Side-chain replacements in a minibinder for a Streptomyces DUF4262 protein

The target is a DUF4262 domain-containing protein from Streptomyces.

Target sequence: MSVTSAISPPHTIHYVFDVDGRKPPFAYSSGLAARPGRLYELATTGLPGRWAQGVINSAADQLVNDGLDPGEGLELDAVLQGGYVVRLRRANDTTQCTHARLLASPDVPVWQILTPDKWGFFPGDTHYSEDPEAQPLM

Starting minibinder sequence: QYYLKEVLLIYEGQTIIFTMPVKEEKITMKTVERFLKYFLGREDASDEEIENEYGDRKIKILN

Folding the sequences together gives this model.
Amino acid sequence: MSVTSAISPPHTIHYVFDVDGRKPPFAYSSGLAARPGRLYELATTGLPGRWAQGVINSAADQLVNDGLDPGEGLELDAVLQGGYVVRLRRANDTTQCTHARLLASPDVPVWQILTPDKWGFFPGDTHYSEDPEAQPLM
Amino acid sequence: QYYLKEVLLIYEGQTIIFTMPVKEEKITMKTVERFLKYFLGREDASDEEIENEYGDRKIKILN
């Protein structure tokens, strides 16, 4: 048991990386679901590792700071710079989020944080200008 | 055939766990440093630069 507040980061970031480039990297958190008022974990696909770390952490912070629960299509404006928003979607396939499922449950909600192209469109939008397979939907 | 290796990194005060499929059952810190360059966005850095900044104190091969 701990009698001190967590000064180090309260959740772990898991980064799954294929150096051969066969699949885009993905990242997810574990330990967010164990905190009061949080019943979810967060994930990204297709981002370099420390970008993924920053996006996950900033999204987690904004949800708390703004008193928000994740919701399908929720946009967060305090994650990226330059006036861009990120968009949340519920991940359909969480089988690869092994540590999150083990620490919380196999049914733990995982919210994927989508990042936009330079025009503000997301994977799945008609006008998205980048390769959608570079940011796979989970 | 690939082995799933896990490497612990402390970065900006946070625990990061890499999961890396590799073709070798045993990996070295040199292999880990190559992956770390990608995580940091410093693919052009020398292995020596990475090792000096992140040596054994901040990185641990878990399996």

Every structure here is predicted, and every verdict on binding is computed from those structures rather than measured.

Step 1. True or false: p.Phe18Leu + p.Glu33Phe would boost the binder's affinity for the target. Prediction: true, modelled affinity goes up. On the binder's second strand, Leu18 rests against target Tyr15 as the larger phenylalanine did. Position 33, in the binder's helix, makes no lasting target contact either way, and binder Tyr11 loses a backbone hydrogen bond to target Gln53. These contacts do not explain the gain. The variant becomes the parent, the best design so far, on which the next replacements are made.

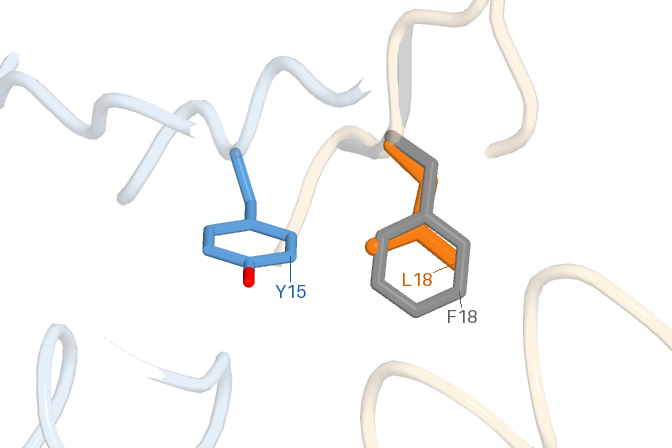
Binder p.Phe18Leu beside target Tyr15, with the old side chain in gray, the new one in orange and the target residue in blue. Throughout, dashed lines are the polar contacts of just the one model drawn; a bond that most other predictions lack is treated as absent in the text.

Step 2. Will p.Leu18Gly + p.Phe39Tyr let the binder engage the target more strongly? Prediction: no, less strongly. In the binder's helix, Tyr39 keeps phenylalanine's contacts with target Tyr15, Gly49 and Arg50, and adds hydrogen bonds to target Gly49 and Gln53. Binder Gly18, however, hardly reaches target Tyr15. Lost packing and a floppier strand may outweigh the new bonds, though the tyrosine could also be costly. The parent stays.

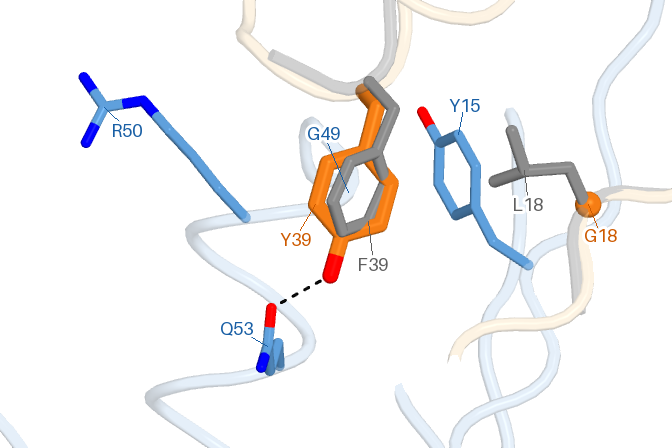
Binder p.Leu18Gly + p.Phe39Tyr with target Tyr15, Gly49, Arg50 and Gln53.

Step 3. Does p.Arg34Met + p.Phe39Asn reduce the binder's affinity for the target? Prediction: yes, it reduces it sharply. Binder Asn39 touches and hydrogen-bonds to target Tyr15 but lets go of target Gly49 and Arg50, and binder Tyr11 and Ile16 also lose packing. The helix replacement at 34 removes only a glancing contact with target Val19, so the small, polar asparagine is the likelier cause. Neither replacement is kept.

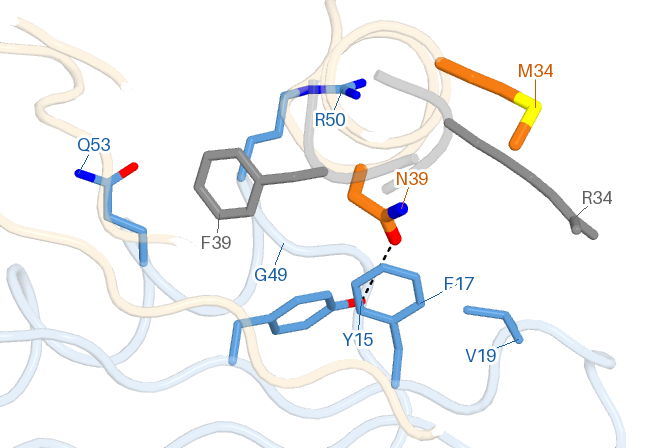
Binder p.Arg34Met + p.Phe39Asn with target Tyr15, Val19, Gly49 and Arg50.

Step 4. Could you check whether p.Gln14Trp + p.Pro21Met gives the target a stronger partner than the parent? Prediction: no, a far weaker one. Both sit on the binder's second strand, where Gln14 hydrogen-bonds to target Gln53, Asn57 and the backbone of His11. Tryptophan lies against target Pro10, His11 and Asn57 but makes none of those bonds. Binder Met21 extends proline's contact with target Asp18 to Val16 and Phe17, and gains backbone bonds, so the lost polar network plausibly dominates. The parent stands.

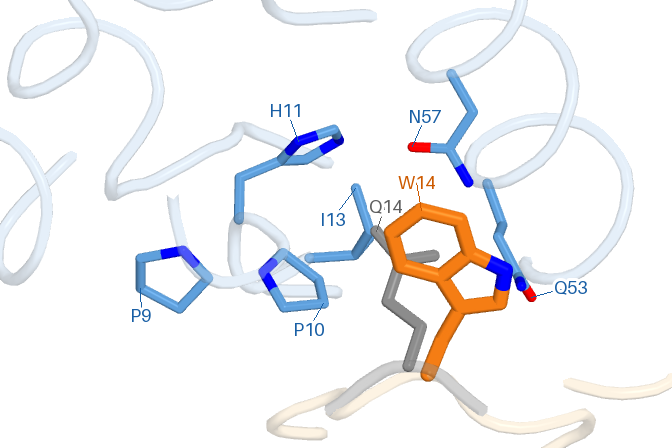
Binder p.Gln14Trp among target Pro9, Pro10, His11, Ile13, Gln53 and Asn57.

Step 5. True or false: p.Thr15Ile + p.Phe39Leu would raise affinity for the target. Prediction: false; computed affinity falls steeply. Binder Ile15 preserves threonine's contact with target Thr12 and its strand pairing with target Ile13. Binder Leu39 still meets target Tyr15 and Gly49 but loses both the packing and the backbone bond with target Arg50. This suggests that hydrophobicity alone is not enough at 39, although the isoleucine may share the blame. Both are dropped.

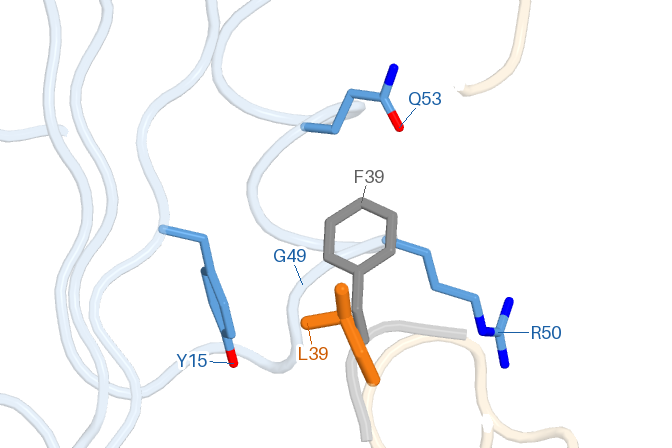
Binder p.Phe39Leu with target Tyr15, Gly49, Arg50 and Gln53.

Step 6. Will p.Phe35Ser + p.Phe39Arg make the binder hold the target more tightly? Prediction: no, less tightly. In the binder's helix, Ser35 gives up phenylalanine's contact with target Phe17. Binder Arg39 leaves target Tyr15, Gly49 and Arg50 and settles against Phe17 instead. Removing both rings probably thins the hydrophobic face of the helix, and a positive charge may be unwelcome near target Arg50. The parent is unchanged.

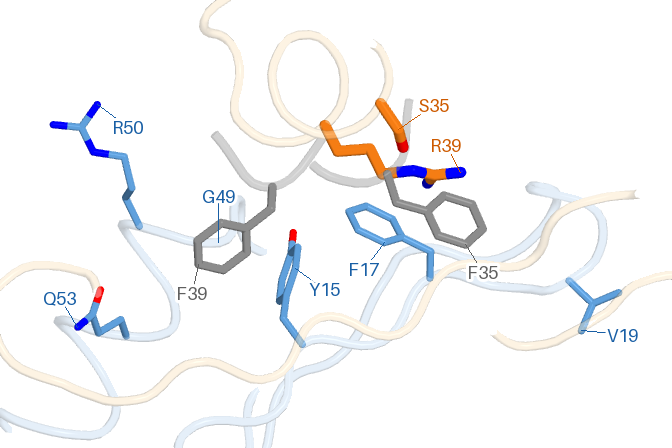
Binder p.Phe35Ser + p.Phe39Arg with target Tyr15, Phe17, Gly49 and Arg50.

Step 7. Does p.Met20Ala + p.Leu40Asp lower affinity for the target? Prediction: no, it raises it. On the binder's second strand, Ala20 sits against target Phe17, which methionine only grazed. In the binder's helix, Asp40 trades leucine's backbone hydrogen bond to target Arg50 for packing and a salt bridge with that residue. A closer fit at 20 or the charge pairing could be responsible, and this step cannot separate them. The variant becomes the parent.

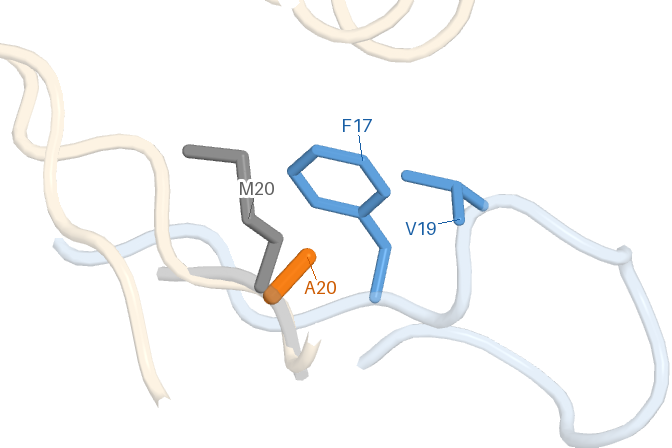
Binder p.Met20Ala beside target Phe17 and Val19.

Step 8. Would p.Leu36Val + p.Asp40Leu give the target a stronger partner than the parent? Prediction: yes, a stronger partner. Restoring binder Leu40 swaps the salt bridge with target Arg50 back for a backbone hydrogen bond, so that bridge appears dispensable. Binder position 36 has no steady target contact before or after, yet nearby Tyr38 and Phe39 gain packing against target Tyr15. The helix may be seated better, even though some hydrogen bonds disappear elsewhere. Both replacements carry forward.

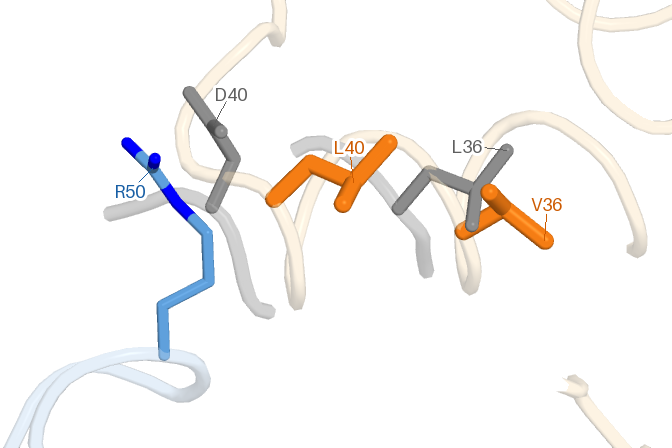
Binder p.Leu36Val + p.Asp40Leu with target Arg50.

Step 9. True or false: p.Leu18Phe + p.Phe39Ile would improve the binder's affinity. Prediction: false; expected affinity goes down. Binder Phe18 and Ile39 each keep contact with target Tyr15 and add target Phe17. Ile39 retains the backbone bond to target Arg50, but no longer nestles against it or target Gln53. The branched side chain may lack the ring's reach, and undoing the replacement at 18 from step 1 may also hurt. The parent stays.

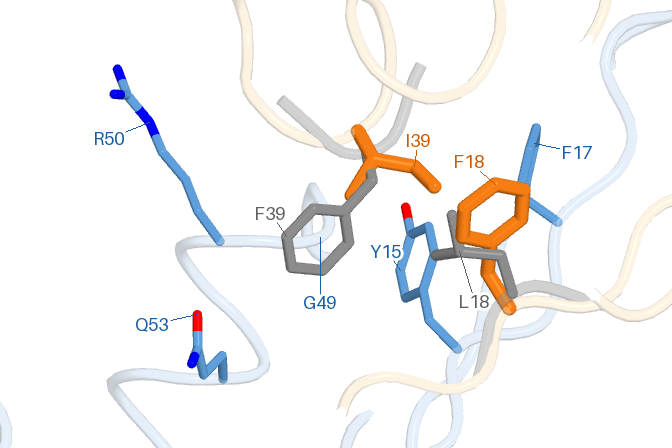
Binder p.Leu18Phe + p.Phe39Ile with target Tyr15, Phe17, Gly49, Arg50 and Gln53.

Step 10. Will p.Tyr2Thr + p.Ile17His let the binder engage the target more strongly? Prediction: no, about as strongly. In a binder loop, Thr2 loses tyrosine's hydrogen bond and packing with target Arg22. Binder His17 keeps the strand pairing with target Ile13 and Tyr15, adds a hydrogen bond to target His14 and touches target His99. Either the gains and losses cancel or none matters much. Neither replacement is adopted.

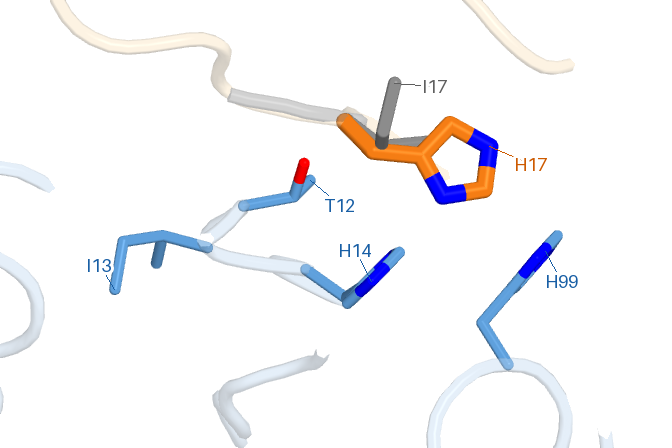
Binder p.Ile17His with target Thr12, Ile13, His14 and His99.

Step 11. Does p.Tyr11Phe + p.Tyr38Phe reduce the binder's affinity? Prediction: no, it leaves it as is. On the binder's first strand, Phe11 still lies against target Arg50 and Gln53. In its helix, Phe38 keeps target Tyr15 and Phe17 while losing Val19. With the rings preserving most of the packing, neither hydroxyl seems important. The parent keeps its tyrosines.

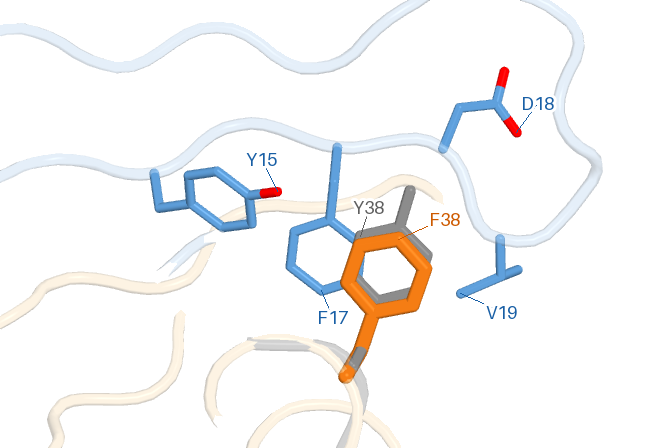
Binder p.Tyr38Phe with target Tyr15, Phe17, Asp18 and Val19.

Step 12. Can you tell whether p.Tyr11Ile + p.Glu12Asp makes a stronger partner for the target? Prediction: no, an equivalent one. Binder Ile11 stays against target Arg50 and exchanges packing with target Gln53 for a backbone hydrogen bond. In the adjoining binder loop, Glu12 only brushed target Gln53, whereas Asp12 forms a salt bridge with target Arg50. That bridge may offset the lost ring, or both positions may simply be tolerant. The parent is retained.

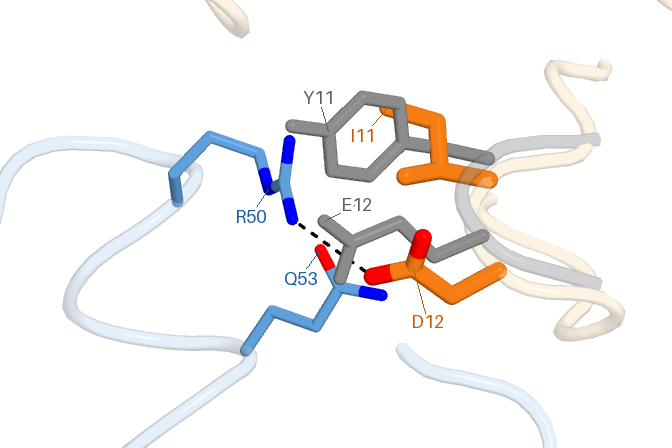
Binder p.Tyr11Ile + p.Glu12Asp beside target Arg50 and Gln53.

Step 13. True or false: p.Phe33Lys + p.Tyr38Lys would boost affinity for the target. Prediction: false; modelled affinity stays level. Binder position 33 still has no lasting target contact. Binder Lys38 loses target Tyr15 and Val19 but keeps Phe17, perhaps because the hydrocarbon part of lysine can lie along a ring. The wider reach of tyrosine appears to add little. Neither lysine carries forward.

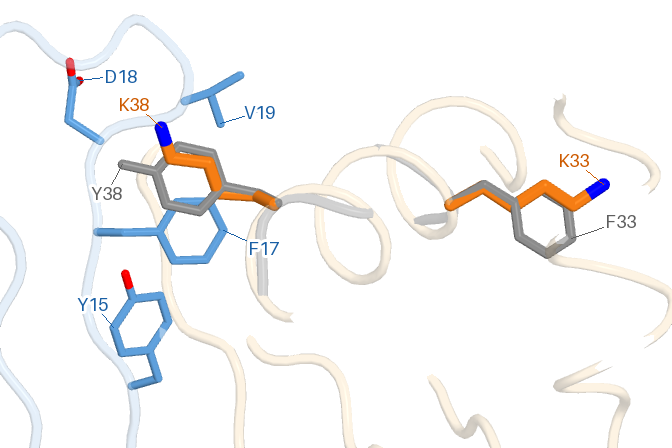
Binder p.Phe33Lys + p.Tyr38Lys with target Tyr15, Phe17, Asp18 and Val19.

Step 14. Will p.Val32Ala + p.Tyr38Lys tighten the binder's hold on the target? Prediction: no, it holds about as tightly. Binder Lys38 again keeps only target Phe17 from tyrosine's contacts. At position 32 of the binder's helix, neither valine nor alanine steadily touches the target, which may be why trimming it shows no cost here. The parent stands.

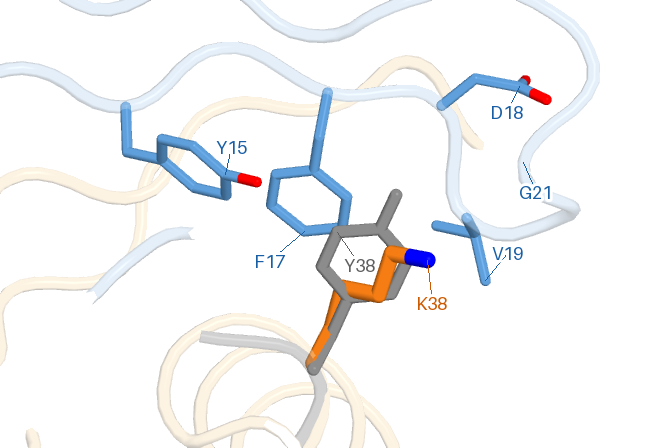
Binder p.Tyr38Lys with target Tyr15, Phe17, Asp18, Val19 and Gly21.

Step 15. Does p.Thr19Asn + p.Ala20Arg weaken the binder's affinity? Prediction: yes, by a large margin. Binder Asn19 preserves the backbone bonds to target Tyr15 and Phe17 and the contact with Val16. Binder Arg20 reaches beyond target Phe17 to Val19, while binder Arg34 loses a salt bridge with target Asp20. Arginine may crowd a spot that suits alanine, and asparagine generally favors strands less than threonine does, but the contacts only partly explain so large a drop. Both are discarded.

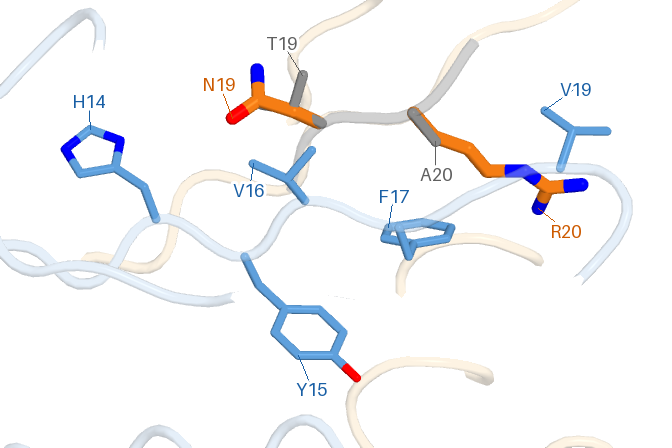
Binder p.Thr19Asn + p.Ala20Arg with target His14, Tyr15, Val16, Phe17 and Val19.

Step 16. Could you check whether p.Glu6Leu + p.Pro21Trp offers the target a stronger partner? Prediction: no, a weaker one. On the binder's first strand, Leu6 loses glutamate's hydrogen bond to target His99. Binder Trp21, for all its bulk, only skims target Phe17, as proline did, and Val19. The same hydrogen bond disappears in step 10 without a net penalty, so a poorly accommodated tryptophan is the more plausible cause. The parent stays.

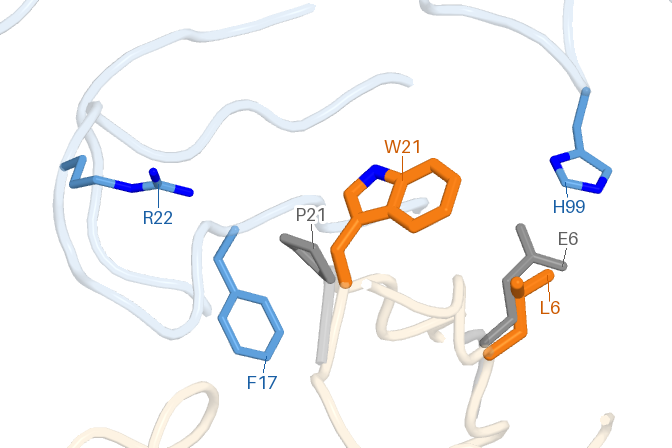
Binder p.Glu6Leu + p.Pro21Trp with target Phe17, Arg22 and His99.

Step 17. True or false: p.Tyr38Lys + p.Asp56Asn would increase the binder's affinity. Prediction: false; computed affinity is about the same. Binder Lys38 once more touches target Phe17 without Tyr15 or Val19. Position 56 lies in a binder loop that makes no steady target contact with either side chain, so its charge probably matters little. Neither replacement is kept.

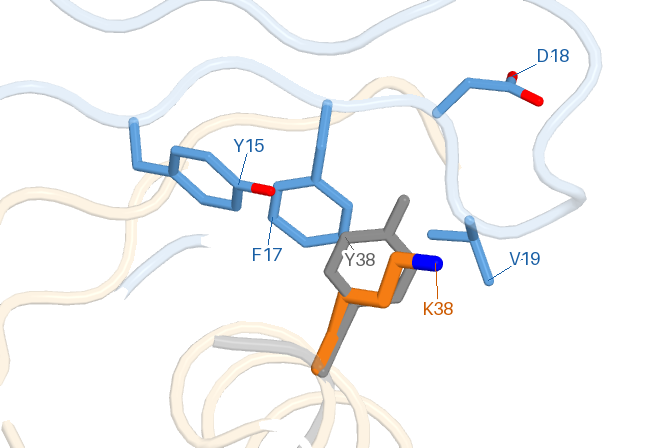
Binder p.Tyr38Lys near target Tyr15, Phe17, Asp18 and Val19.

Step 18. Will p.Ala20Met + p.Phe39Met let the binder engage the target more strongly? Prediction: no, less strongly. Binder Met39 keeps target Tyr15, Gly49 and the backbone bond to Arg50, but loses packing against target Arg50 and Gln53. Binder Met20 touches target Phe17 as alanine did, while binder Arg34 parts from target Val19 and Asp20. The missing ring at 39 and the extra bulk at 20 could both contribute. The parent is unchanged.

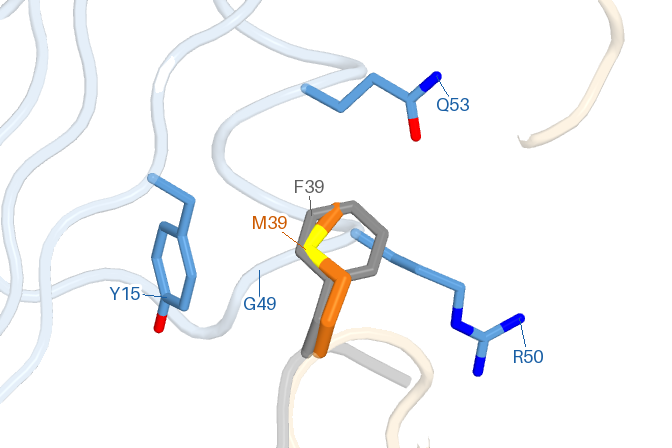
Binder p.Phe39Met with target Tyr15, Gly49, Arg50 and Gln53.

Step 19. Does p.Glu6Asn + p.Tyr38Val reduce affinity for the target? Prediction: no, it stays much the same. Binder Asn6 loses the hydrogen bond to target His99, and binder Val38 keeps target Phe17 while giving up Tyr15 and Val19. This supports the idea that neither the bond at 6 nor a ring at 38 is essential. The parent is retained.

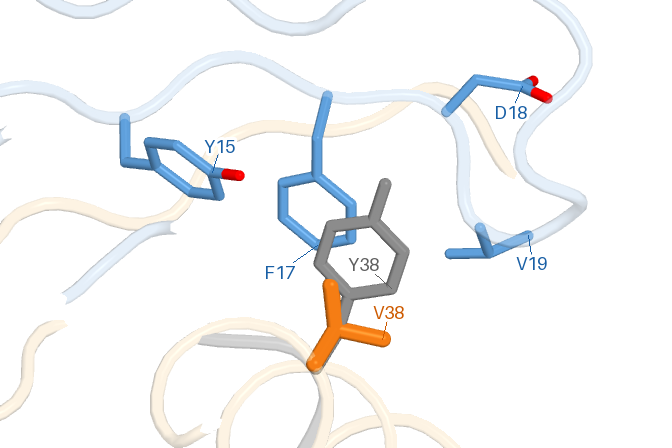
Binder p.Tyr38Val with target Tyr15, Phe17, Asp18 and Val19.

The best design overall is the parent from step 8, which differs from the start by p.Phe18Leu + p.Met20Ala + p.Glu33Phe + p.Leu36Val. It ranks far above the start in the predictions, and its interface is modelled with confidence.

Final sequence: QYYLKEVLLIYEGQTIILTAPVKEEKITMKTVFRFVKYFLGREDASDEEIENEYGDRKIKILN

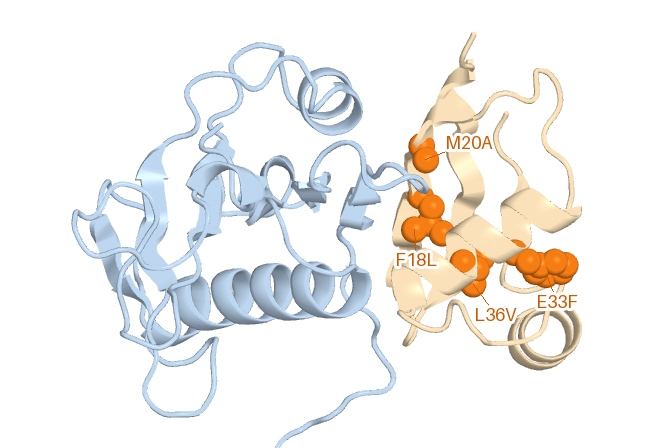
The whole final complex, with the target in pale blue, the binder in pale orange and the side chains that differ from the start as orange spheres.

So what does this target want from a binder? Replacements come in pairs throughout, so preferences at single positions are inferences. The predictions favor a binder strand whose Thr15, Ile17 and Thr19 pair through their backbones with target Ile13, Tyr15 and Phe17. Along that binder strand, they favor a hydrogen-bonding glutamine at 14, a medium-sized hydrophobic leucine at 18 against target Tyr15, and a small alanine at 20 against target Phe17.

In the binder's helix, the most consistent preference is for Phe39, whose ring spans target Tyr15, Gly49, Arg50 and Gln53. Every variant that replaces it is predicted to bind more weakly, whether the substitute is tyrosine, aliphatic, polar or charged. The favored helix also has Phe35 against target Phe17 and Val19, together with Val36 and Leu40. Binder position 38 is permissive, with every side chain tried still touching target Phe17, and positions 2, 11, 12 and 17 also appear to tolerate change.

The predictions argue against glycine at binder position 18, long side chains at 20, tryptophan at 14 or 21, and stripping the rings from 35 and 39. They also give little reason to trade hydrophobic packing around target Tyr15 for an extra hydrogen bond or salt bridge.